A tyrosine on one strand of the target, a PqqD family protein from Hyphomicrobiales, marks a site that also takes in helices bearing acidic and aliphatic side chains. The binder is a 126-residue nanobody, numbered sequentially along its chain rather than by an antibody scheme. All structures and outcomes here are computed, and none has been measured.

Target sequence: MSENEVNLSCCLELASKVTLKAMGESEGGVLLKLDSGEMYTVNDTTVAFLETLDGKTTLSDAVGRLHGIFDVDREILESDLTSIAGELLDQKLIRIA

Starting nanobody: QVQLQESGGGLVQAGGSLTLSCAVSGLSLFLANMGWFRQAPGKEREFVAAINWNGGSTYYTDSVKGRFTISRDNAKNTVFLQMNSLKPEDTAVYYCAASLLERPDGVYDDRSYAYWGQGTQVTVSS

Each design mutates the reference, meaning the best nanobody so far.

## Design 1: E102Y

Problem: In CDR3, binder E102 makes a backbone-to-backbone hydrogen bond with target T41. Does E102Y gain or lose predicted affinity?

Solution: Neither, so the reference stays. Tyrosine keeps that bond and adds packing and another hydrogen bond to T41. Hydrogen bonds from binder S28 to target D80 and binder R103 to target Q91 disappear, perhaps offsetting the gain.

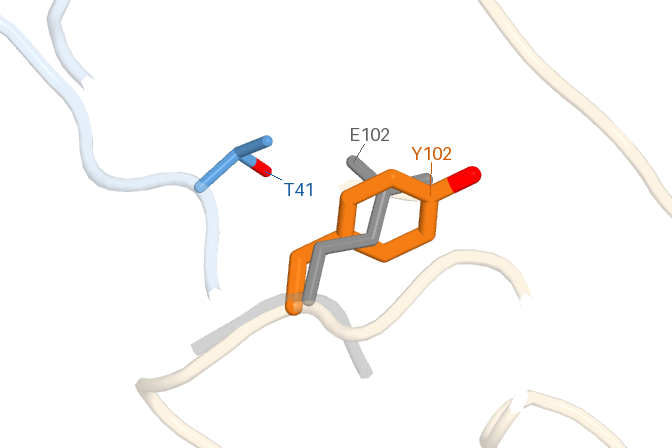
E102Y beside target T41, with the old side chain gray, the new one orange and target residues blue. Here and below, any dashes link polar atoms that lie close in one sampled model; some don't hold up in repeat predictions, and the text doesn't count them.

## Design 2: E102Y/R103N

Problem: Binder E102 bonds to the backbone of target T41, while binder R103 lies against target Y40 and hydrogen-bonds to Q91. What is the predicted effect of E102Y/R103N?

Solution: Neutral. The backbone bond survives, and asparagine only grazes target M39. Arginine's contacts appear dispensable, at least in this pairing.

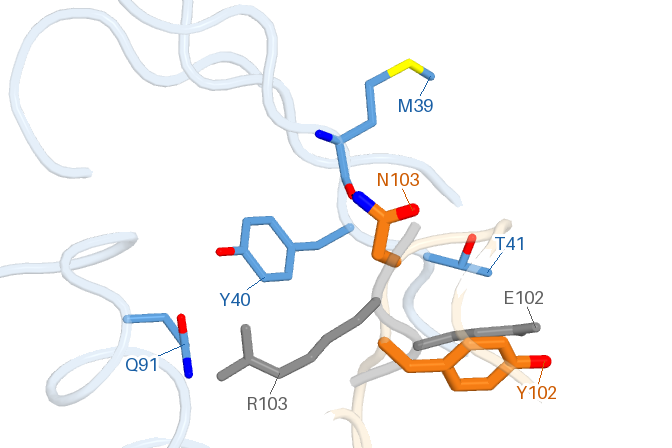
E102Y/R103N with target M39, Y40, T41 and Q91.

## Design 3: R103Y

Problem: The reference still has R103 against target Y40 and Q91. Is R103Y expected to increase affinity?

Solution: No, a decrease is expected. The variant has no reliable modelled placement, so its contacts cannot be read. A rigid ring may fit poorly where a flexible chain lies.

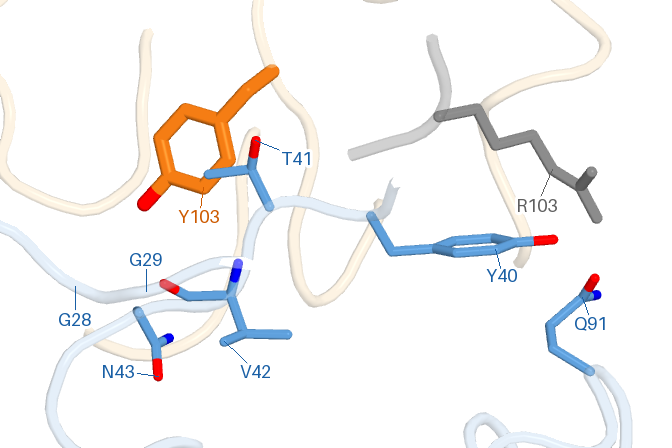
R103Y laid onto the reference pose, near target Y40, T41 and Q91.

## Design 4: L101Q

Problem: In CDR3, binder L101 nestles against target Y40, E87 and L88. Does L101Q leave predicted binding better or worse?

Solution: Worse, and no dependable pose emerges. Glutamine probably puts a polar amide where the target's ring and aliphatic carbons favor a hydrocarbon.

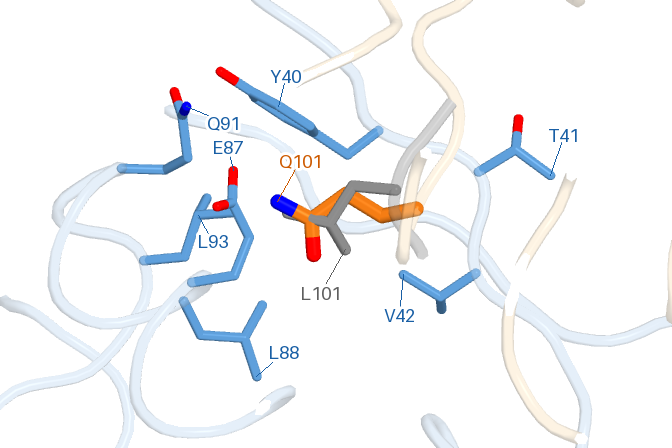
L101Q among target Y40, V42, E87 and L88.

## Design 5: L31S

Problem: In CDR1, binder L31 touches target T45 and D80, and its backbone bonds to N43. Does L31S gain or lose predicted affinity?

Solution: Neither. Serine keeps the backbone bond and trades the packing for a hydrogen bond to target D80. Binder S28 loses a bond to D80, while binder P104 gains contact with target M39. These exchanges may cancel.

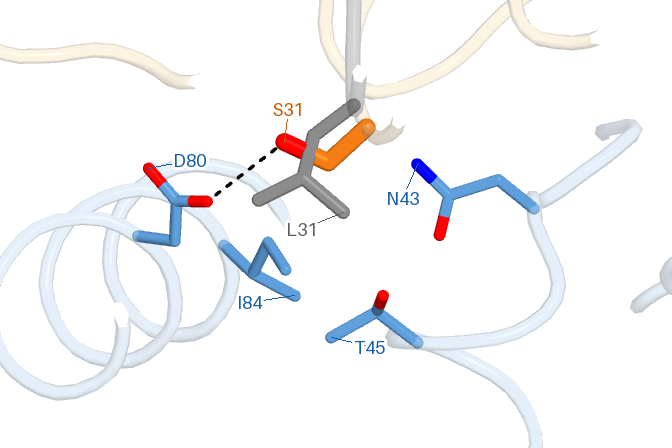
L31S with target N43, T45, D80 and I84.

## Design 6: L101D

Problem: Binder L101 sits among target Y40, E87 and L88. What effect is L101D predicted to have on binding?

Solution: A negative one, with the nanobody's placement left uncertain. Aspartate is costly to remove from water, and target E87 may also repel it.

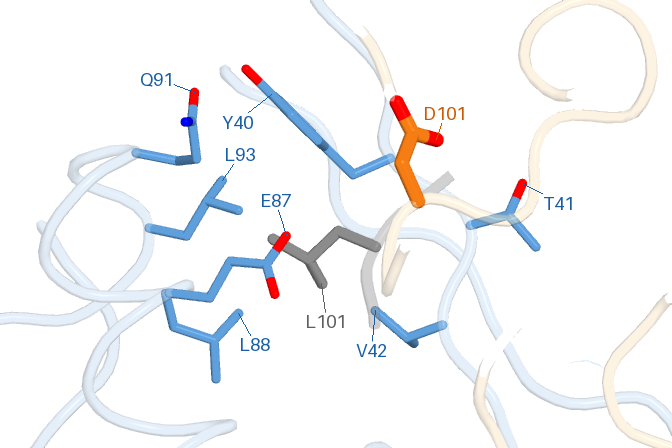
L101D laid onto the reference pose, near target Y40, E87 and L88.

## Design 7: E102S

Problem: Binder E102 pairs with target T41 through their backbones. Is E102S expected to raise affinity?

Solution: No change is expected. Serine preserves the pairing, and binder S99 gains a hydrogen bond to target E87. Glutamate, tyrosine and serine probably all serve because the shared bond needs only the main chain.

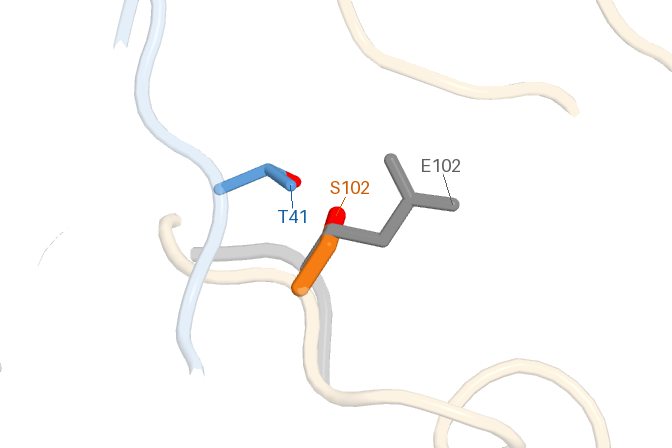
E102S beside target T41.

## Design 8: R103K

Problem: Binder R103 contacts target Y40 and Q91. Is modelled binding better or worse with R103K?

Solution: It looks about equal. Lysine still rests on target Y40 and forms a salt bridge with E38 in place of the Q91 bond. Binder S99 and the L101 backbone gain hydrogen bonds to target E87. Competition from water may limit the value of these polar additions.

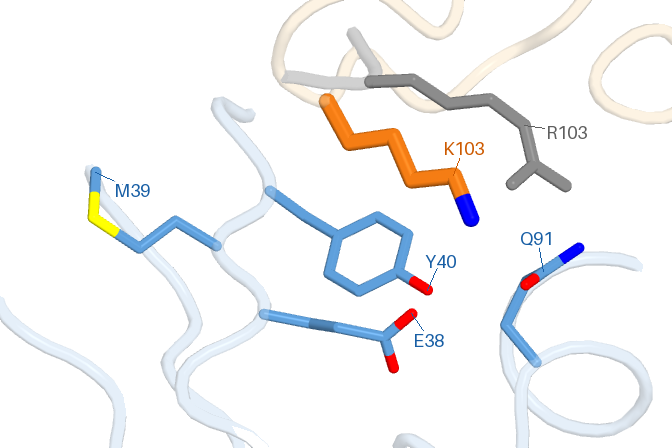
R103K with target E38, M39, Y40 and Q91.

## Design 9: L101E

Problem: Binder L101 presses against target Y40, E87 and L88. Does predicted affinity rise or fall with L101E?

Solution: It falls, and no trustworthy arrangement is found. Glutamate reaches farther than aspartate but likely brings the same unwelcome charge.

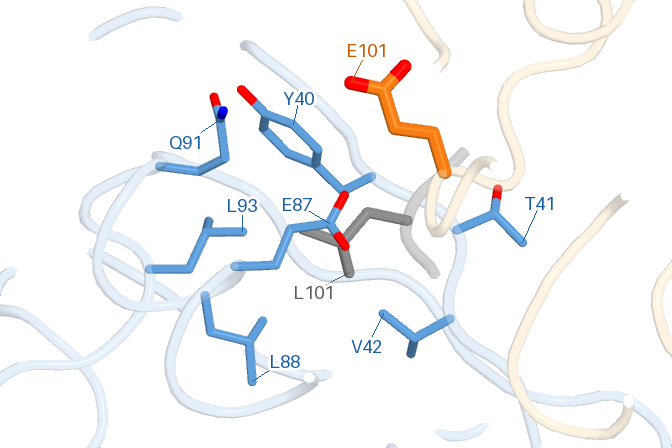
L101E laid onto the reference pose, near target Y40, E87 and L88.

## Design 10: L101S

Problem: L101S puts a small hydroxyl-bearing side chain where leucine meets target Y40, E87 and L88. What is the predicted effect?

Solution: Negative. The complex cannot be modelled with confidence. Serine is probably both too small and too polar to replace leucine's packing.

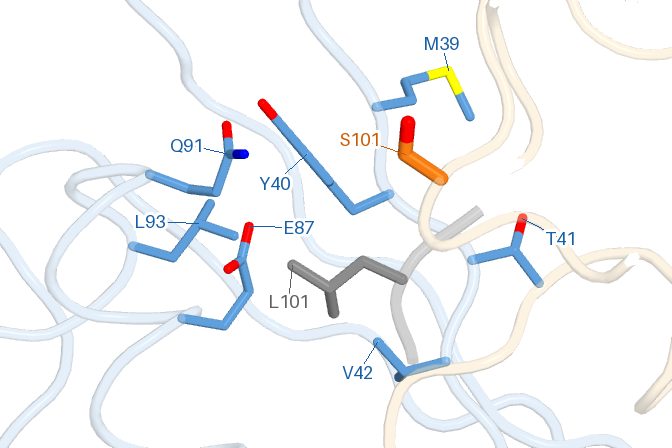
L101S with target Y40, V42, E87 and Q91.

## Design 11: Y115K

Problem: In CDR3, binder Y115 only brushes target S83 and E87. Should Y115K increase predicted affinity?

Solution: No, it stays about level. Lysine finds no lasting target contact, which suggests that a positive charge merely near an acidic surface adds little.

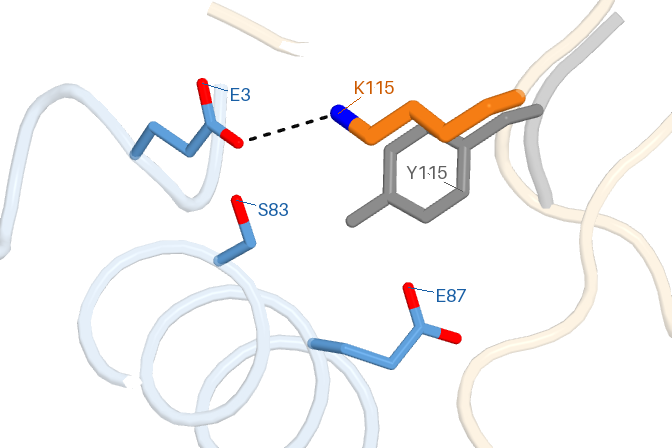
Y115K with target E3, S83 and E87.

## Design 12: W53S

Problem: In CDR2, binder W53 leans on target N43. Does W53S leave predicted binding better or worse?

Solution: Neither. Serine hydrogen-bonds to target N43, and binder N54 now packs against that residue too, plausibly compensating for the missing ring.

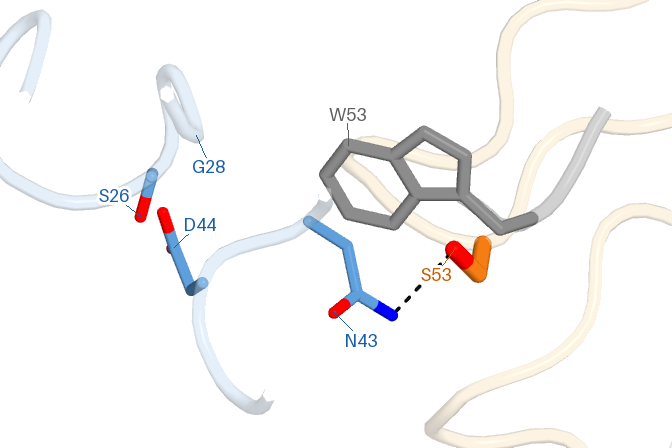
W53S with target S26, G28, N43 and D44.

## Design 13: L101I/R103F

Problem: Binder L101 touches target Y40, E87 and L88, and binder R103 touches target Y40 and Q91. Does L101I/R103F gain or lose predicted affinity?

Solution: It loses, and its pose is uncertain. The R103Y result casts suspicion on phenylalanine's ring, but this design cannot separate the two mutations.

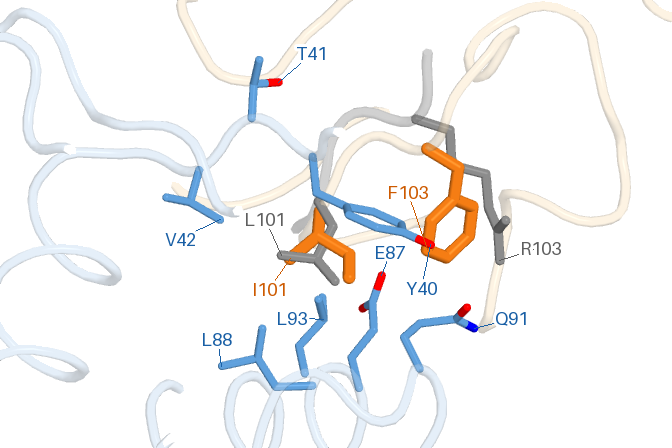
L101I/R103F with target Y40, E87, L88 and Q91.

## Design 14: L31T

Problem: Binder L31 meets target T45 and D80, with a backbone bond to N43. What is the predicted effect of L31T?

Solution: Neutral. Threonine retains the bond and packs against target I84 instead, apparently an even trade.

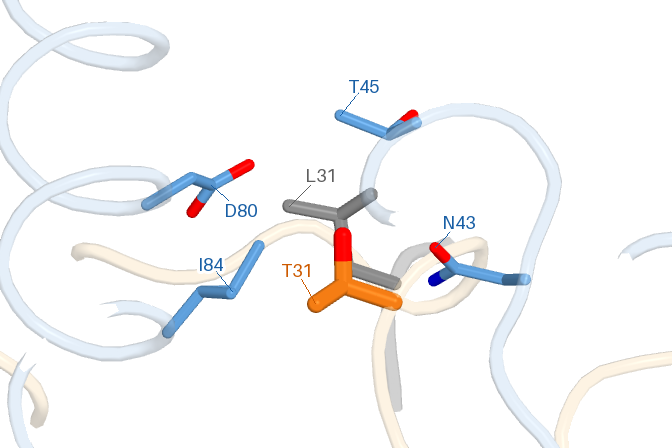
L31T with target N43, T45, D80 and I84.

## Design 15: L101N

Problem: L101N sets an amide of roughly leucine's size at the position touching target Y40, E87 and L88. Is affinity expected to increase?

Solution: No, a decrease is expected, with no convincing pose. Every polar replacement tried here loses, whatever its size or charge, which points to a need for hydrophobic packing.

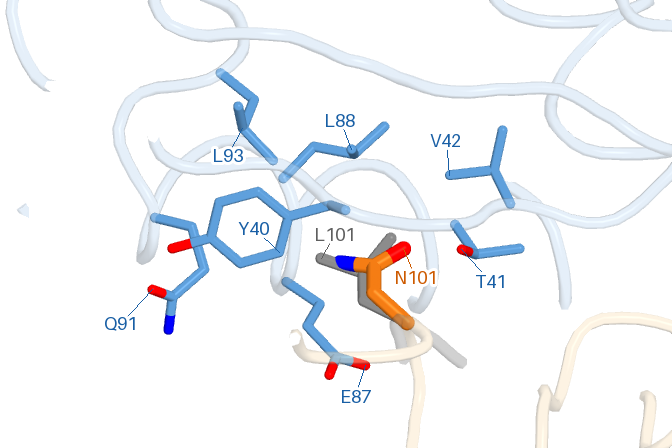
L101N laid onto the reference pose, near target Y40, E87 and L88.

## Design 16: S28H

Problem: The reference is still the starting nanobody, whose CDR1 residue S28 hydrogen-bonds to target D80 through both backbone and side chain. Is predicted binding better or worse with S28H?

Solution: Far better, and this becomes the reference. Histidine keeps both bonds and also packs against target I76. Binder L29 gains contact with target T45 and a backbone bond to D80, and binder F30 meets target N43. Meanwhile, binder G26 loses its bond to target S79, and binder L31 leaves target T45 and D80. The ring probably helps by covering a nonpolar patch while still satisfying the aspartate.

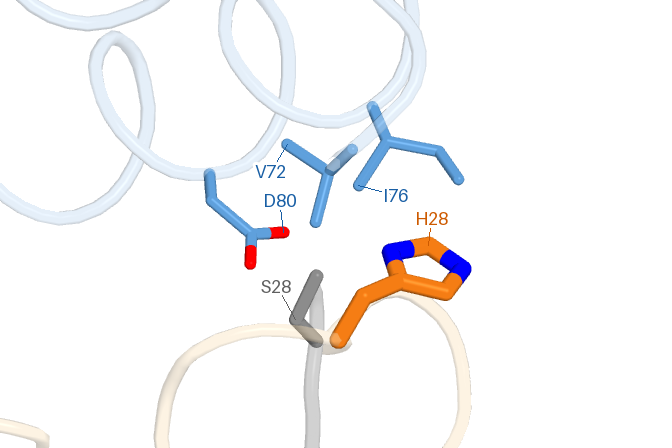
S28H with target V72, I76 and D80.

## Design 17: L31I/L101I

Problem: In the S28H reference, binder L31 has no stable target contact. Binder L101 touches target Y40, I84, E87, L88 and Q91, with a backbone bond to E87. Does L31I/L101I gain or lose predicted affinity?

Solution: It gains, and both mutations join the reference. The pose shifts, with binder I31 packing against target T45, D80 and I84 and bonding through its backbone to N43. Binder I101 meets target V42, E87, L88 and Q91.

Binder L29 and F30 give up their recent contacts, but binder G26 regains its bond to target S79, and binder H28 and W53 add packing on target D80 and S26, respectively. Isoleucine stays hydrophobic while branching closer to the backbone, which may suit the shifted pose. Neither mutation can take the credit alone.

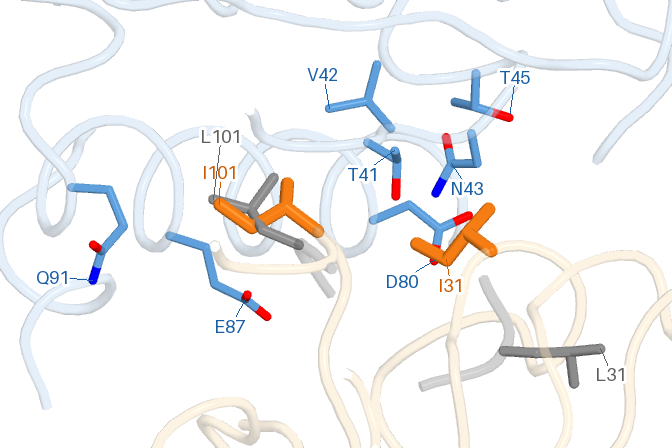
L31I/L101I with target V42, N43, T45, D80, E87 and Q91.

## Design 18: S99V

Problem: In CDR3, binder S99 makes only glancing contact with target E87. What is the predicted effect of S99V?

Solution: Positive, and S99V is carried forward. Valine also just skims target E87, while binder I101 loses contact with target Q91 and binder R103 loses a salt bridge to target E87. The contacts do not explain the gain, though valine may steady the loop.

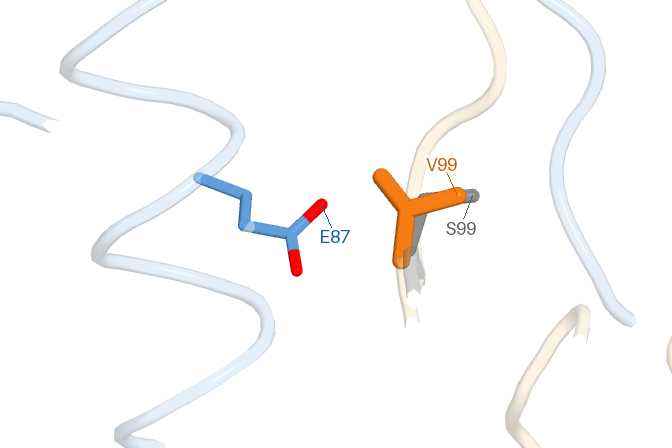
S99V beside target E87.

## Design 19: V99I

Problem: Binder V99 scarcely reaches target E87. Is V99I, which adds one carbon, expected to increase affinity?

Solution: No, a large decrease is expected, so valine stays. Isoleucine holds no consistent target contact. So small a contact change cannot explain the drop, but the extra bulk may crowd the loop.

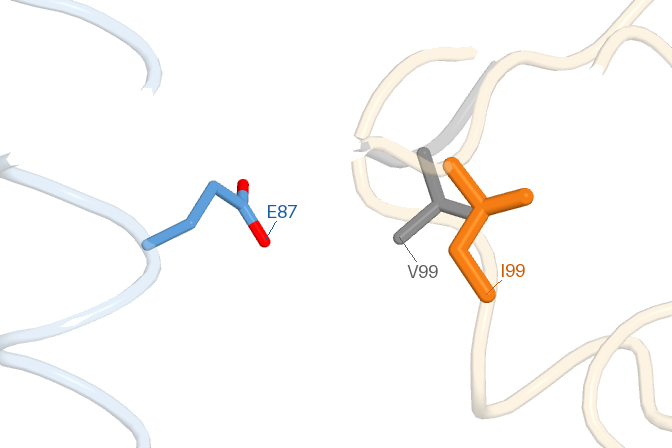
V99I beside target E87.

## What the predictions favor

The best design is S28H/L31I/S99V/L101I, with a confidently modelled interface and far better predicted binding than the start.

Final nanobody: QVQLQESGGGLVQAGGSLTLSCAVSGLHLFIANMGWFRQAPGKEREFVAAINWNGGSTYYTDSVKGRFTISRDNAKNTVFLQMNSLKPEDTAVYYCAAVLIERPDGVYDDRSYAYWGQGTQVTVSS

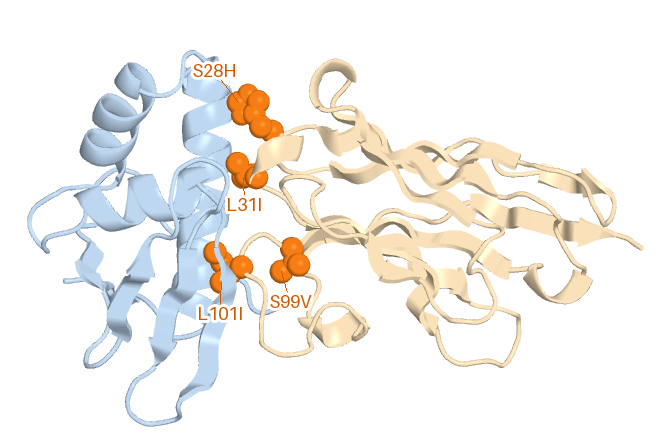
The final complex, with the target pale blue, the binder pale orange and side chains that differ from the start as orange spheres.

In CDR1, the predictions favor histidine at 28, which hydrogen-bonds to target D80 while covering V72 and I76. Isoleucine at binder position 31 packs against target T45, D80 and I84, although its benefit is seen only together with L101I, and the starting nanobody tolerates serine or threonine there.

In CDR3, they favor an aliphatic side chain at 101, where the final isoleucine meets target Y40, V42, T46, E87 and L88. Binder L100, never varied, lies against target S83, I84 and E87. Binder position 102 supplies a backbone bond to target T41 and accepts varied side chains, 103 suits arginine or lysine, and 99 does best with valine.

The predictions argue against polar or acidic residues at 101, isoleucine at 99 and, probably, aromatic rings at 103. They reward well-fitted packing around preserved hydrogen bonds more than extra polar contacts alone.